Designing a minibinder against a Bacteroides DUF4248 domain-containing protein

The target is a DUF4248 domain-containing protein from unclassified Bacteroides.

Target sequence: MHQTLTPRSYGVKELASIYFPNIAPASASIRLKRWIRTTPALLTALAETNYRLSSRILTPRQVEIICTEFGQP

Starting binder sequence: QSEEERAMLAIFVRVMARLLKGKSEEAKFEKLEKLAEIFARRGLDEDFLEEIFDAVFDEREGEKLFARYLSVSADDYDSYYREAESIVREINQ

This is the structural model for those sequences.
């Protein structure tokens, strides 16, 4: 089993690097944002939380939504 | 970040925003992921990528960044543009 996410706030680069550990953190961040943008259910759920494409920090609720959709990394 | 690095960032942001103007969101993401790989390979500061990302999706952010660093001398601009163009050519292959 890989890392289990704790329910807390994460940096976008921080969380992305957990999901994509083998690429540069900035690349991981862009890829995570791309995943969100191309996953309608996730995009809709995050829109209700004031998530923005320019966000650099994710609230614990936003992290929970992402983890629910994509699974534990 | 040195003043030179910030000037290079501002010029690069403008080059990238122009390159990607009018393109689909998918094309923008594709090019930005390639750019991130190139930055990692060339050892460039990855914090620049966050500024570039924002400027690509919000042209006003790019204009603010460029205006902040307009004091860079004209002699330095050519060097910075050449490096930016080299990277842009790589992502377009």
């Amino acid at each position: 089993m890989h890392q289990t996410l704790t329910p807390r706030s994460y940096g976008v680069k921080e969380l992305a690097s957990i999901y994509f550990p083998n690429i540069a953190p900035a690349s991981a961040s862009i890829r995570l944002k791309r995943w969100i943008r191309t996953t309608p259910a996730l995009l809709t759920a995050l829109a209700e939380t004031n998530y923005r494409l320019s966000s650099r920090i994710l609230t614990p609720r936003q992290v929970e939504i992402i983890c629910t959709e994509f699974g534990q990394p | 970040q040195s003043e030179e690095e910030r000037a290079m960032l501002a010029i690069f942001v403008r080059v990238m925003a122009r390159l990607l103007k009018g393109k689909s969101e998918e094309a923008k993401f594709e090019k930005l992921e390639k750019l991130a790989e190139i930055f990692a390979r060339r050892g460039l500061d990855e914090d620049f990528l966050e500024e570039i990302f924002d400027a690509v999706f919000d042209e006003r952010e790019g204009e603010k960044l460029f205006a902040r660093y307009l004091s860079v001398s004209a002699d330095d601009y050519d060097s910075y543009y050449r490096e930016a163009e080299s990277i842009v050519r790589e992502i377009n292959q």

Nothing here was tested in the laboratory: the structures and the effects on binding are all computed predictions.

The first variant makes the changes F29W/E46T in the binder. Phe29, on helix 2, lies against the target's Lys33, Arg34 and Arg37, while Glu46, on helix 3, touches its Ala26. The pair is predicted to diminish binding, so the starting design remains the running best. No reliable bound arrangement emerges, leaving the cause uncertain, though tryptophan may be too bulky for the site.

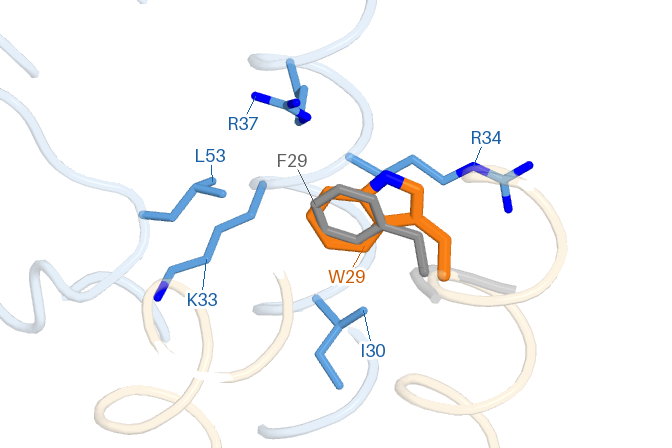
F29W beside the target's Lys33, Arg34 and Arg37, with the old side chain in gray, the new one in orange and target residues in blue. These views use one predicted model apiece and draw its polar contacts as dashes; some don't hold up in repeat predictions, and the text doesn't count them.

E33Y/E37N alters two glutamates on helix 2. Glu33 contacts the target's Ile30 and forms salt bridges with Arg31 and Arg34; Glu37 only grazes its Ser27. The predicted effect is strongly negative. The model cannot place this binder with confidence, perhaps because two negative charges are gone from opposite an arginine-rich helix.

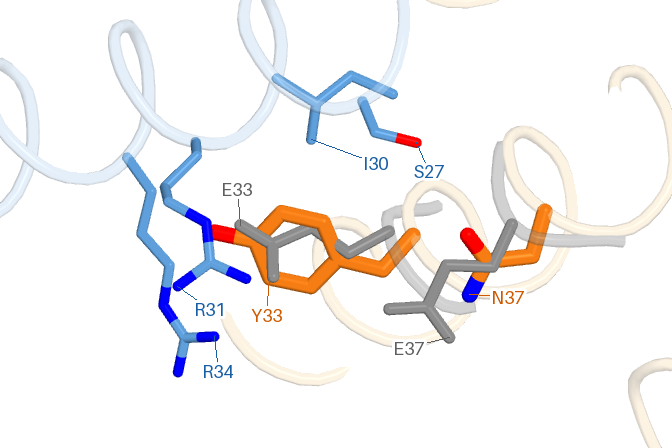
E33Y/E37N with the target's Ser27, Ile30, Arg31 and Arg34.

F29D/E50Y replaces the Phe29 ring along with Glu50, which pairs from helix 3 with the target's Lys13 and Arg56. The modelled interaction gets much weaker, and the binder's position is uncertain. Aspartate offers little nonpolar surface and tyrosine cannot form salt bridges, so either could be responsible.

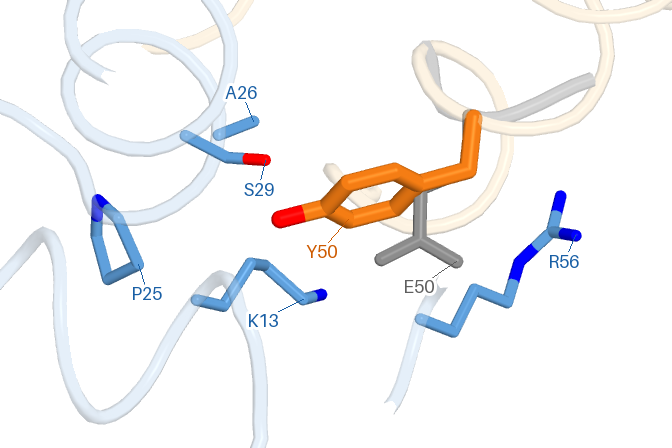
E50Y, overlaid on the earlier design's pose, near the target's Lys13 and Arg56.

F29D/E46W combines the same aspartate with tryptophan in place of Glu46, the neighbor of the target's Ala26. It comes out far behind in the prediction, with no dependable docking. An acid might seem suited to the basic residues around Phe29, but the ring's contact with their long hydrocarbon stems may matter more.

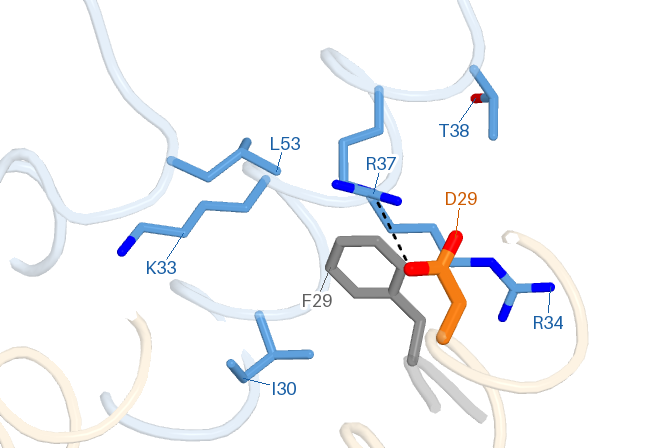
F29D among the target's Lys33, Arg34 and Arg37.

E25D/E26D/E33S/F57W changes three acids that form salt bridges: Glu25 to the target's Arg37, Glu26 to Arg34, and Glu33 to Arg31 and Arg34. It also enlarges Phe57, which rests on the target's Leu53. Together these are predicted to impair binding severely. No trustworthy complex results, and the loss of charge at position 33 is just one possible cause.

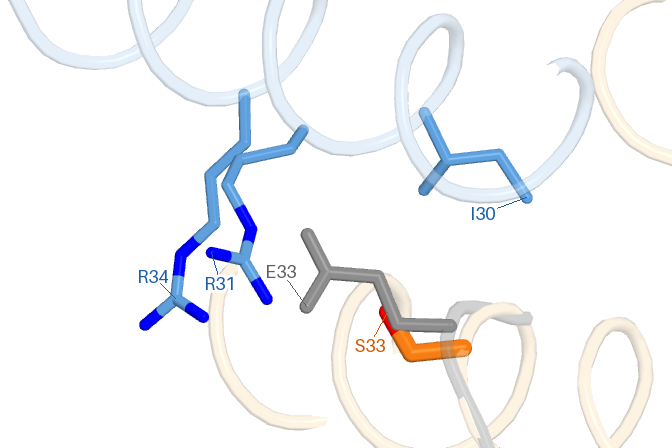
E33S with the target's Ile30, Arg31 and Arg34.

A36S/E46W adds a hydroxyl to Ala36, which sits against the target's Ser27, and again replaces Glu46 beside its Ala26. The predicted effect is negative, and the starting design still stands. The binding geometry is unresolved, although a large ring at position 46 could plausibly crowd the target.

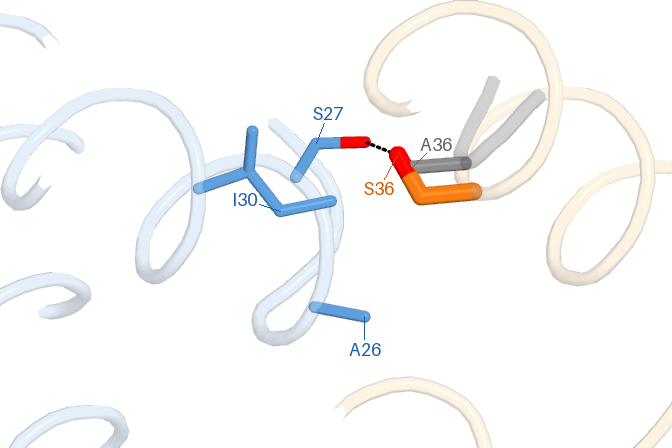
A36S near the target's Ala26, Ser27 and Ile30.

Next comes R18K/L32M/E46Q/L49I. Arg18, on helix 1, has no lasting contact with the target; Leu32 touches its Ile30, and Glu46 and Leu49 both touch its Ala26. This variant is predicted to boost binding and becomes the running best. Gln46 now lies against the target's Lys13 and Pro25 and hydrogen-bonds to the backbone of Ala26. Ile49 keeps the Ala26 contact, Met32 only brushes Ile30, and Lys18 stays out of the interface. Elsewhere, the binder's Glu37 gains hydrogen bonds to the target's Ala24 backbone and Ser27, while Glu50 loses its salt bridge to Arg56. The new hydrogen bonds may account for the gain, but no single change can be credited.

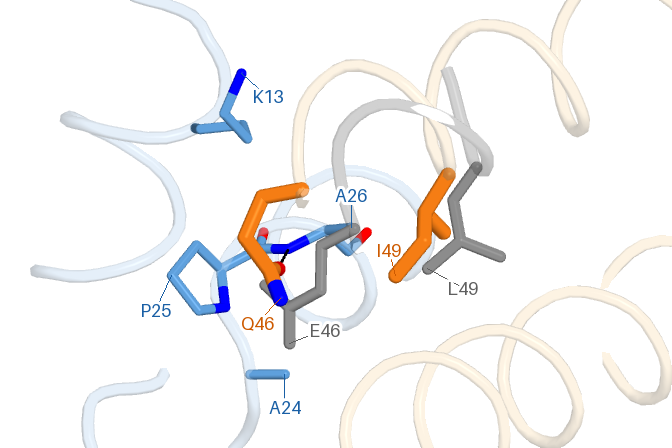
E46Q/L49I with the target's Lys13, Pro25 and Ala26.

On this new background, A36S/F57I changes Ala36, next to the target's Ser27, and Phe57, next to its Leu53. The modelled interaction gets stronger, and both changes are carried forward. Ser36 hydrogen-bonds to the side chain and backbone of Ser27, and Ile57 maintains the Leu53 contact. The binder's Met32 settles against Ile30 and Glu51 against Arg56, while Phe29 loses a contact with Leu53 and Phe53 one with Lys33. A small hydroxyl seems well matched to Ser27, which suggests that the earlier A36S variant suffered from its tryptophan, though the backgrounds differ.

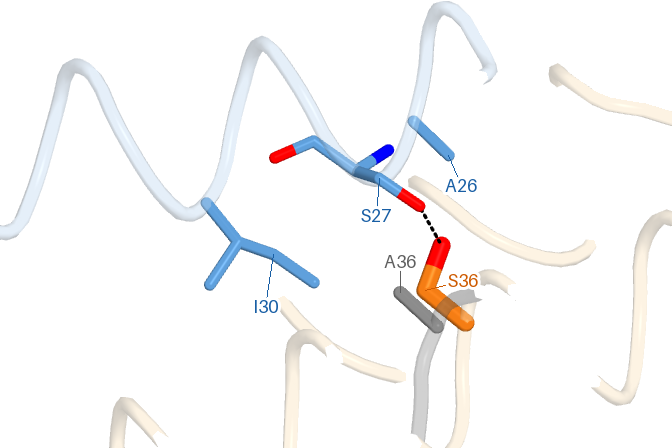
A36S with the target's Ser27 and the nearby Ala26 and Ile30.

In E26D/F29W/E50F/D54N, the residues replaced are Glu26, now hardly touching the target's Arg34; Phe29, against Lys33, Arg34 and Arg37; Glu50, paired with Lys13; and Asp54, which contacts Ser54 and forms salt bridges with Lys33 and Arg56. Predicted binding is greatly diminished. The model finds no convincing placement, possibly because the variant adds two bulky rings while removing two charges.

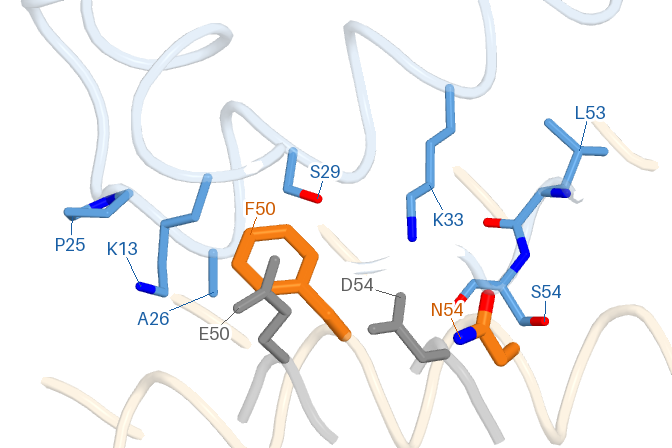
E50F/D54N, overlaid on the earlier design's pose, with the target's Lys13, Lys33 and Ser54.

E50F/K64E replaces Glu50, the partner of the target's Lys13, and Lys64, which is on helix 4 and makes no consistent target contact. The variant falls far behind in the prediction and has no well-defined bound position. Since only Glu50 is at the interface, losing its salt bridge is the likelier cause.

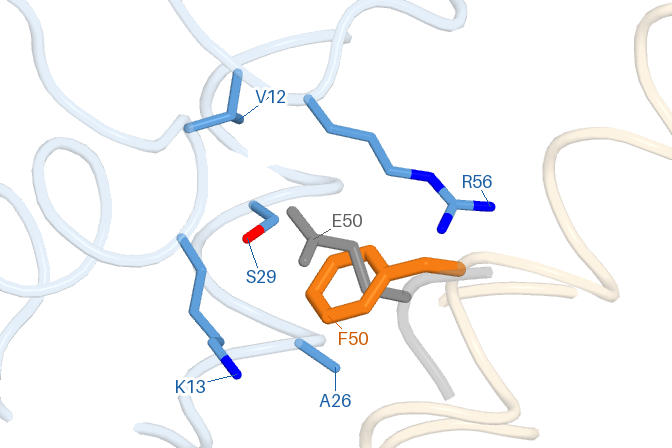
E50F near the target's Lys13, Ser29 and Arg56.

F29M/M32Q/D47N/E51D spans both contact helices. Phe29 lies on the target's Lys33, Arg34 and Arg37, and Met32 on its Ile30; Asp47 pairs with Lys13, and Glu51 with Arg56. The predicted effect is sharply negative. With no credible complex to inspect, poorer nonpolar packing and the loss of an acid beside Lys13 both remain possible explanations.

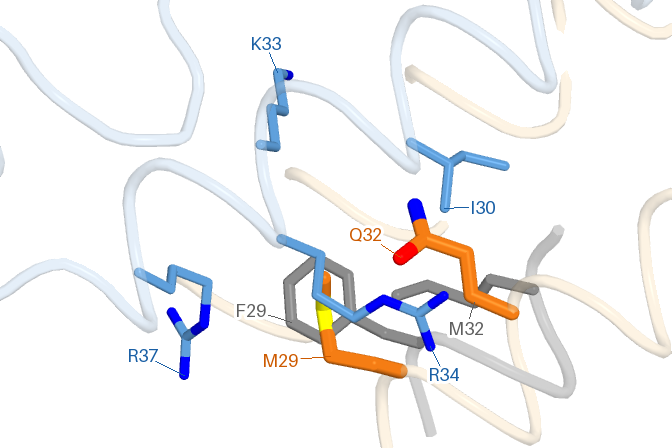
F29M/M32Q with the target's Ile30, Lys33, Arg34 and Arg37.

E26D/Q46E shortens Glu26, at the edge of the target's Arg34, and restores glutamate in place of Gln46, which touches Pro25 and hydrogen-bonds to the Ala26 backbone. The modelled interaction gets much weaker. Yet Asp26 forms a salt bridge with Arg34, and Glu46 keeps both of glutamine's contacts. These contacts do not explain the result.

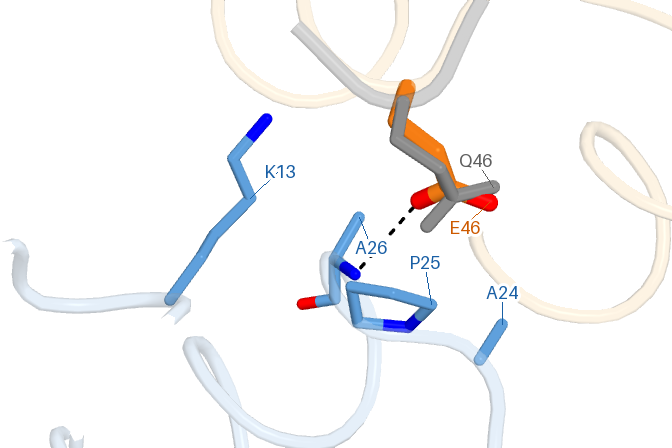
Q46E beside the target's Lys13, Pro25 and Ala26.

E25N/A40L changes Glu25, which lies along the target's Arg37 and forms a salt bridge with it, and Ala40, which just reaches its Ala24. The pair is predicted to impair binding greatly, and the docking becomes uncertain. Asparagine gives up both length and charge, while leucine may need more room than is available.

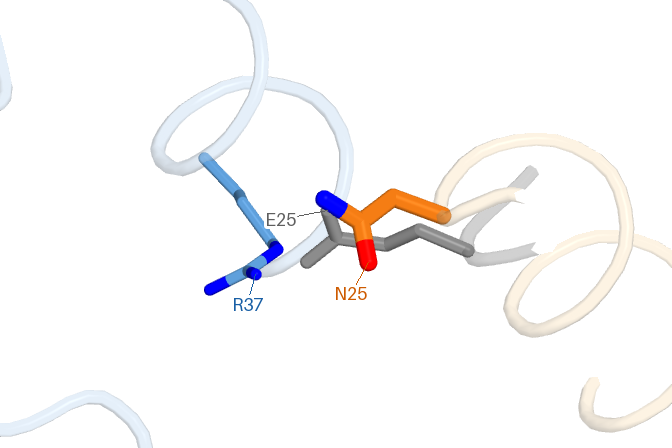
E25N with the target's Arg37.

F29E/F53W alters two binder rings: Phe29, on the stems of the target's Lys33, Arg34 and Arg37, and Phe53, on its Ile30. The prediction puts this variant far behind, without a reliable pose. Removing one ring and enlarging the other probably disturbs the nonpolar center of the interface.

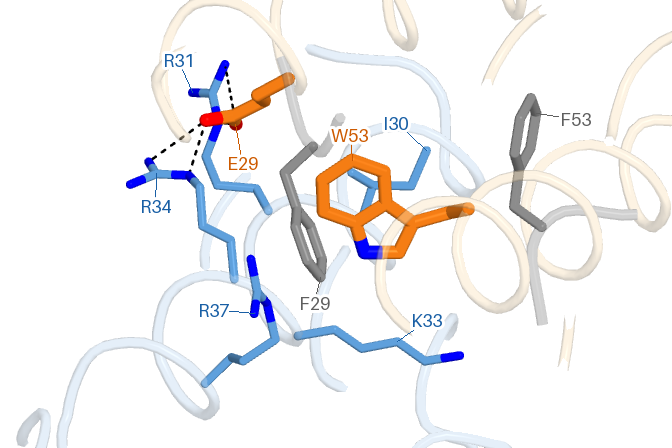
F29E/F53W with the target's Ile30, Lys33, Arg34 and Arg37.

F29E/E51K makes the same change to Phe29 and reverses the charge of Glu51, a partner of the target's Arg56. Again the predicted effect is strongly negative and the placement doubtful. Lysine may repel Arg56, adding to the likely cost of losing the ring.

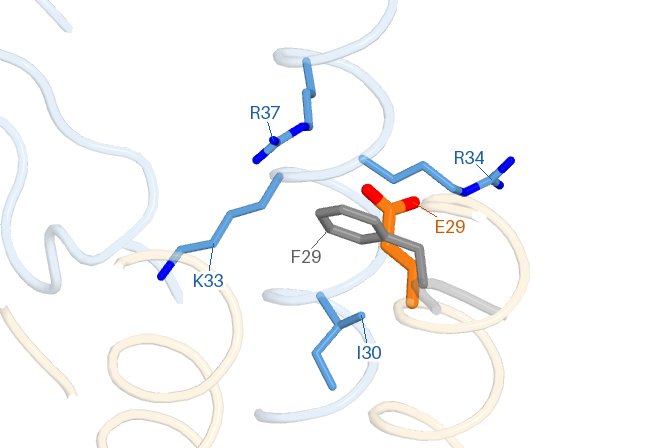
F29E, overlaid on the earlier design's pose, with the target's Lys33, Arg34 and Arg37.

E26D/D54N changes Glu26, in marginal contact with the target's Arg34, and Asp54, which touches Ser54 and pairs with Lys33 and Arg56. It is predicted to improve binding and becomes the running best. Asp26 makes a salt bridge with Arg34. Asn54 gives up both salt bridges but hydrogen-bonds to Lys33 and the backbone of Ser54, a loop site that may suit an amide, which can both donate and accept hydrogen bonds. Neither change is tested alone. Their showing here does suggest that F29W/E50F and Q46E drove the earlier predicted losses that involved E26D.

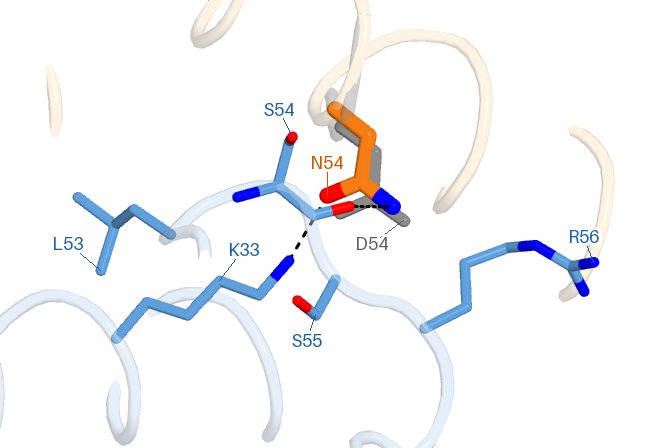
D54N with the target's Lys33, Ser54 and Arg56.

E33Y/Q46R replaces Glu33, which forms a salt bridge with the target's Arg31, and Gln46, which contacts Lys13, Pro25 and the Ala26 backbone. The modelled interaction gets far weaker, and the changes are dropped. No confident arrangement is found; tyrosine forfeits the salt bridge, and arginine may be repelled by Lys13.

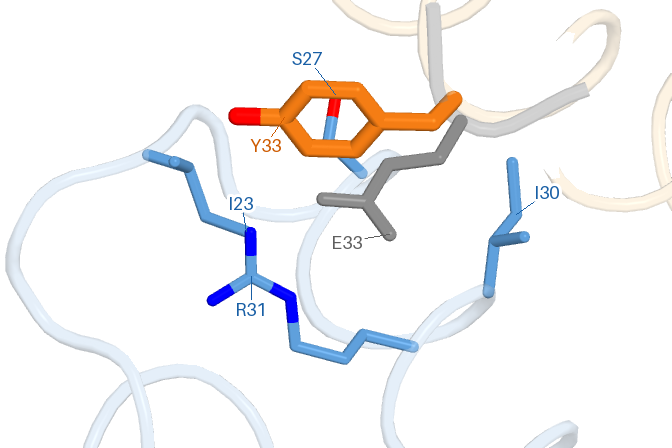
E33Y, overlaid on the earlier design's pose, near the target's Ile30 and Arg31.

The overall best design carries R18K/E26D/L32M/A36S/E46Q/L49I/D54N/F57I. It comes out far ahead of the starting design in the prediction, and its interface is modelled with confidence.

Final binder sequence: QSEEERAMLAIFVRVMAKLLKGKSEDAKFEKMEKLSEIFARRGLDQDFIEEIFNAVIDEREGEKLFARYLSVSADDYDSYYREAESIVREINQ

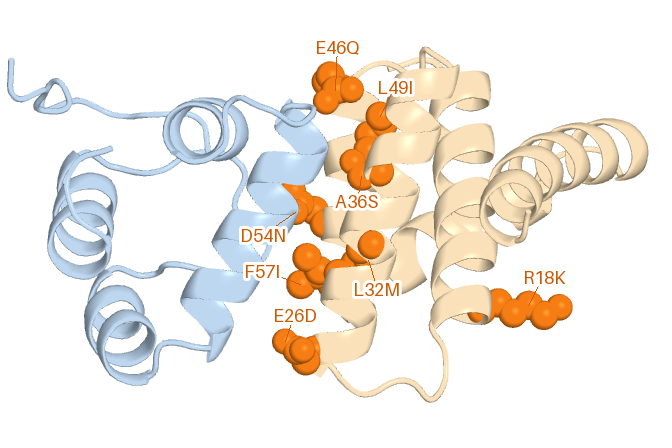
The final complex, with the target in pale blue, the binder in pale orange and side chains that differ from the start as orange spheres.

Against this target, the predictions favor a nonpolar center bordered by acids, presented on binder helices 2 and 3. The binder's Phe29 covers the stems of the target's Lys33, Arg34 and Arg37; Met32 and Phe53 meet Ile30; and Ile49 and Ile57 meet Ala26 and Leu53, respectively. Around them, the binder's Glu25 lies along the target's Arg37, Asp26 pairs with Arg34, Glu33 with Arg31, Asp47 and Glu50 with Lys13, and Asp58 with Arg52.

Where the target offers backbone groups and serines, the predictions favor hydrogen-bonding side chains on the binder: Ser36 and Glu37 at the target's Ser27, Gln46 at the Ala26 backbone, and Asn54 at Ser54. They disfavor replacing Phe29, removing the acids at binder positions 25, 33 and 50, or putting a bulky or charged residue at 46. Because every variant combines several changes, these preferences are inferences, and they are firmest where the same pattern recurs.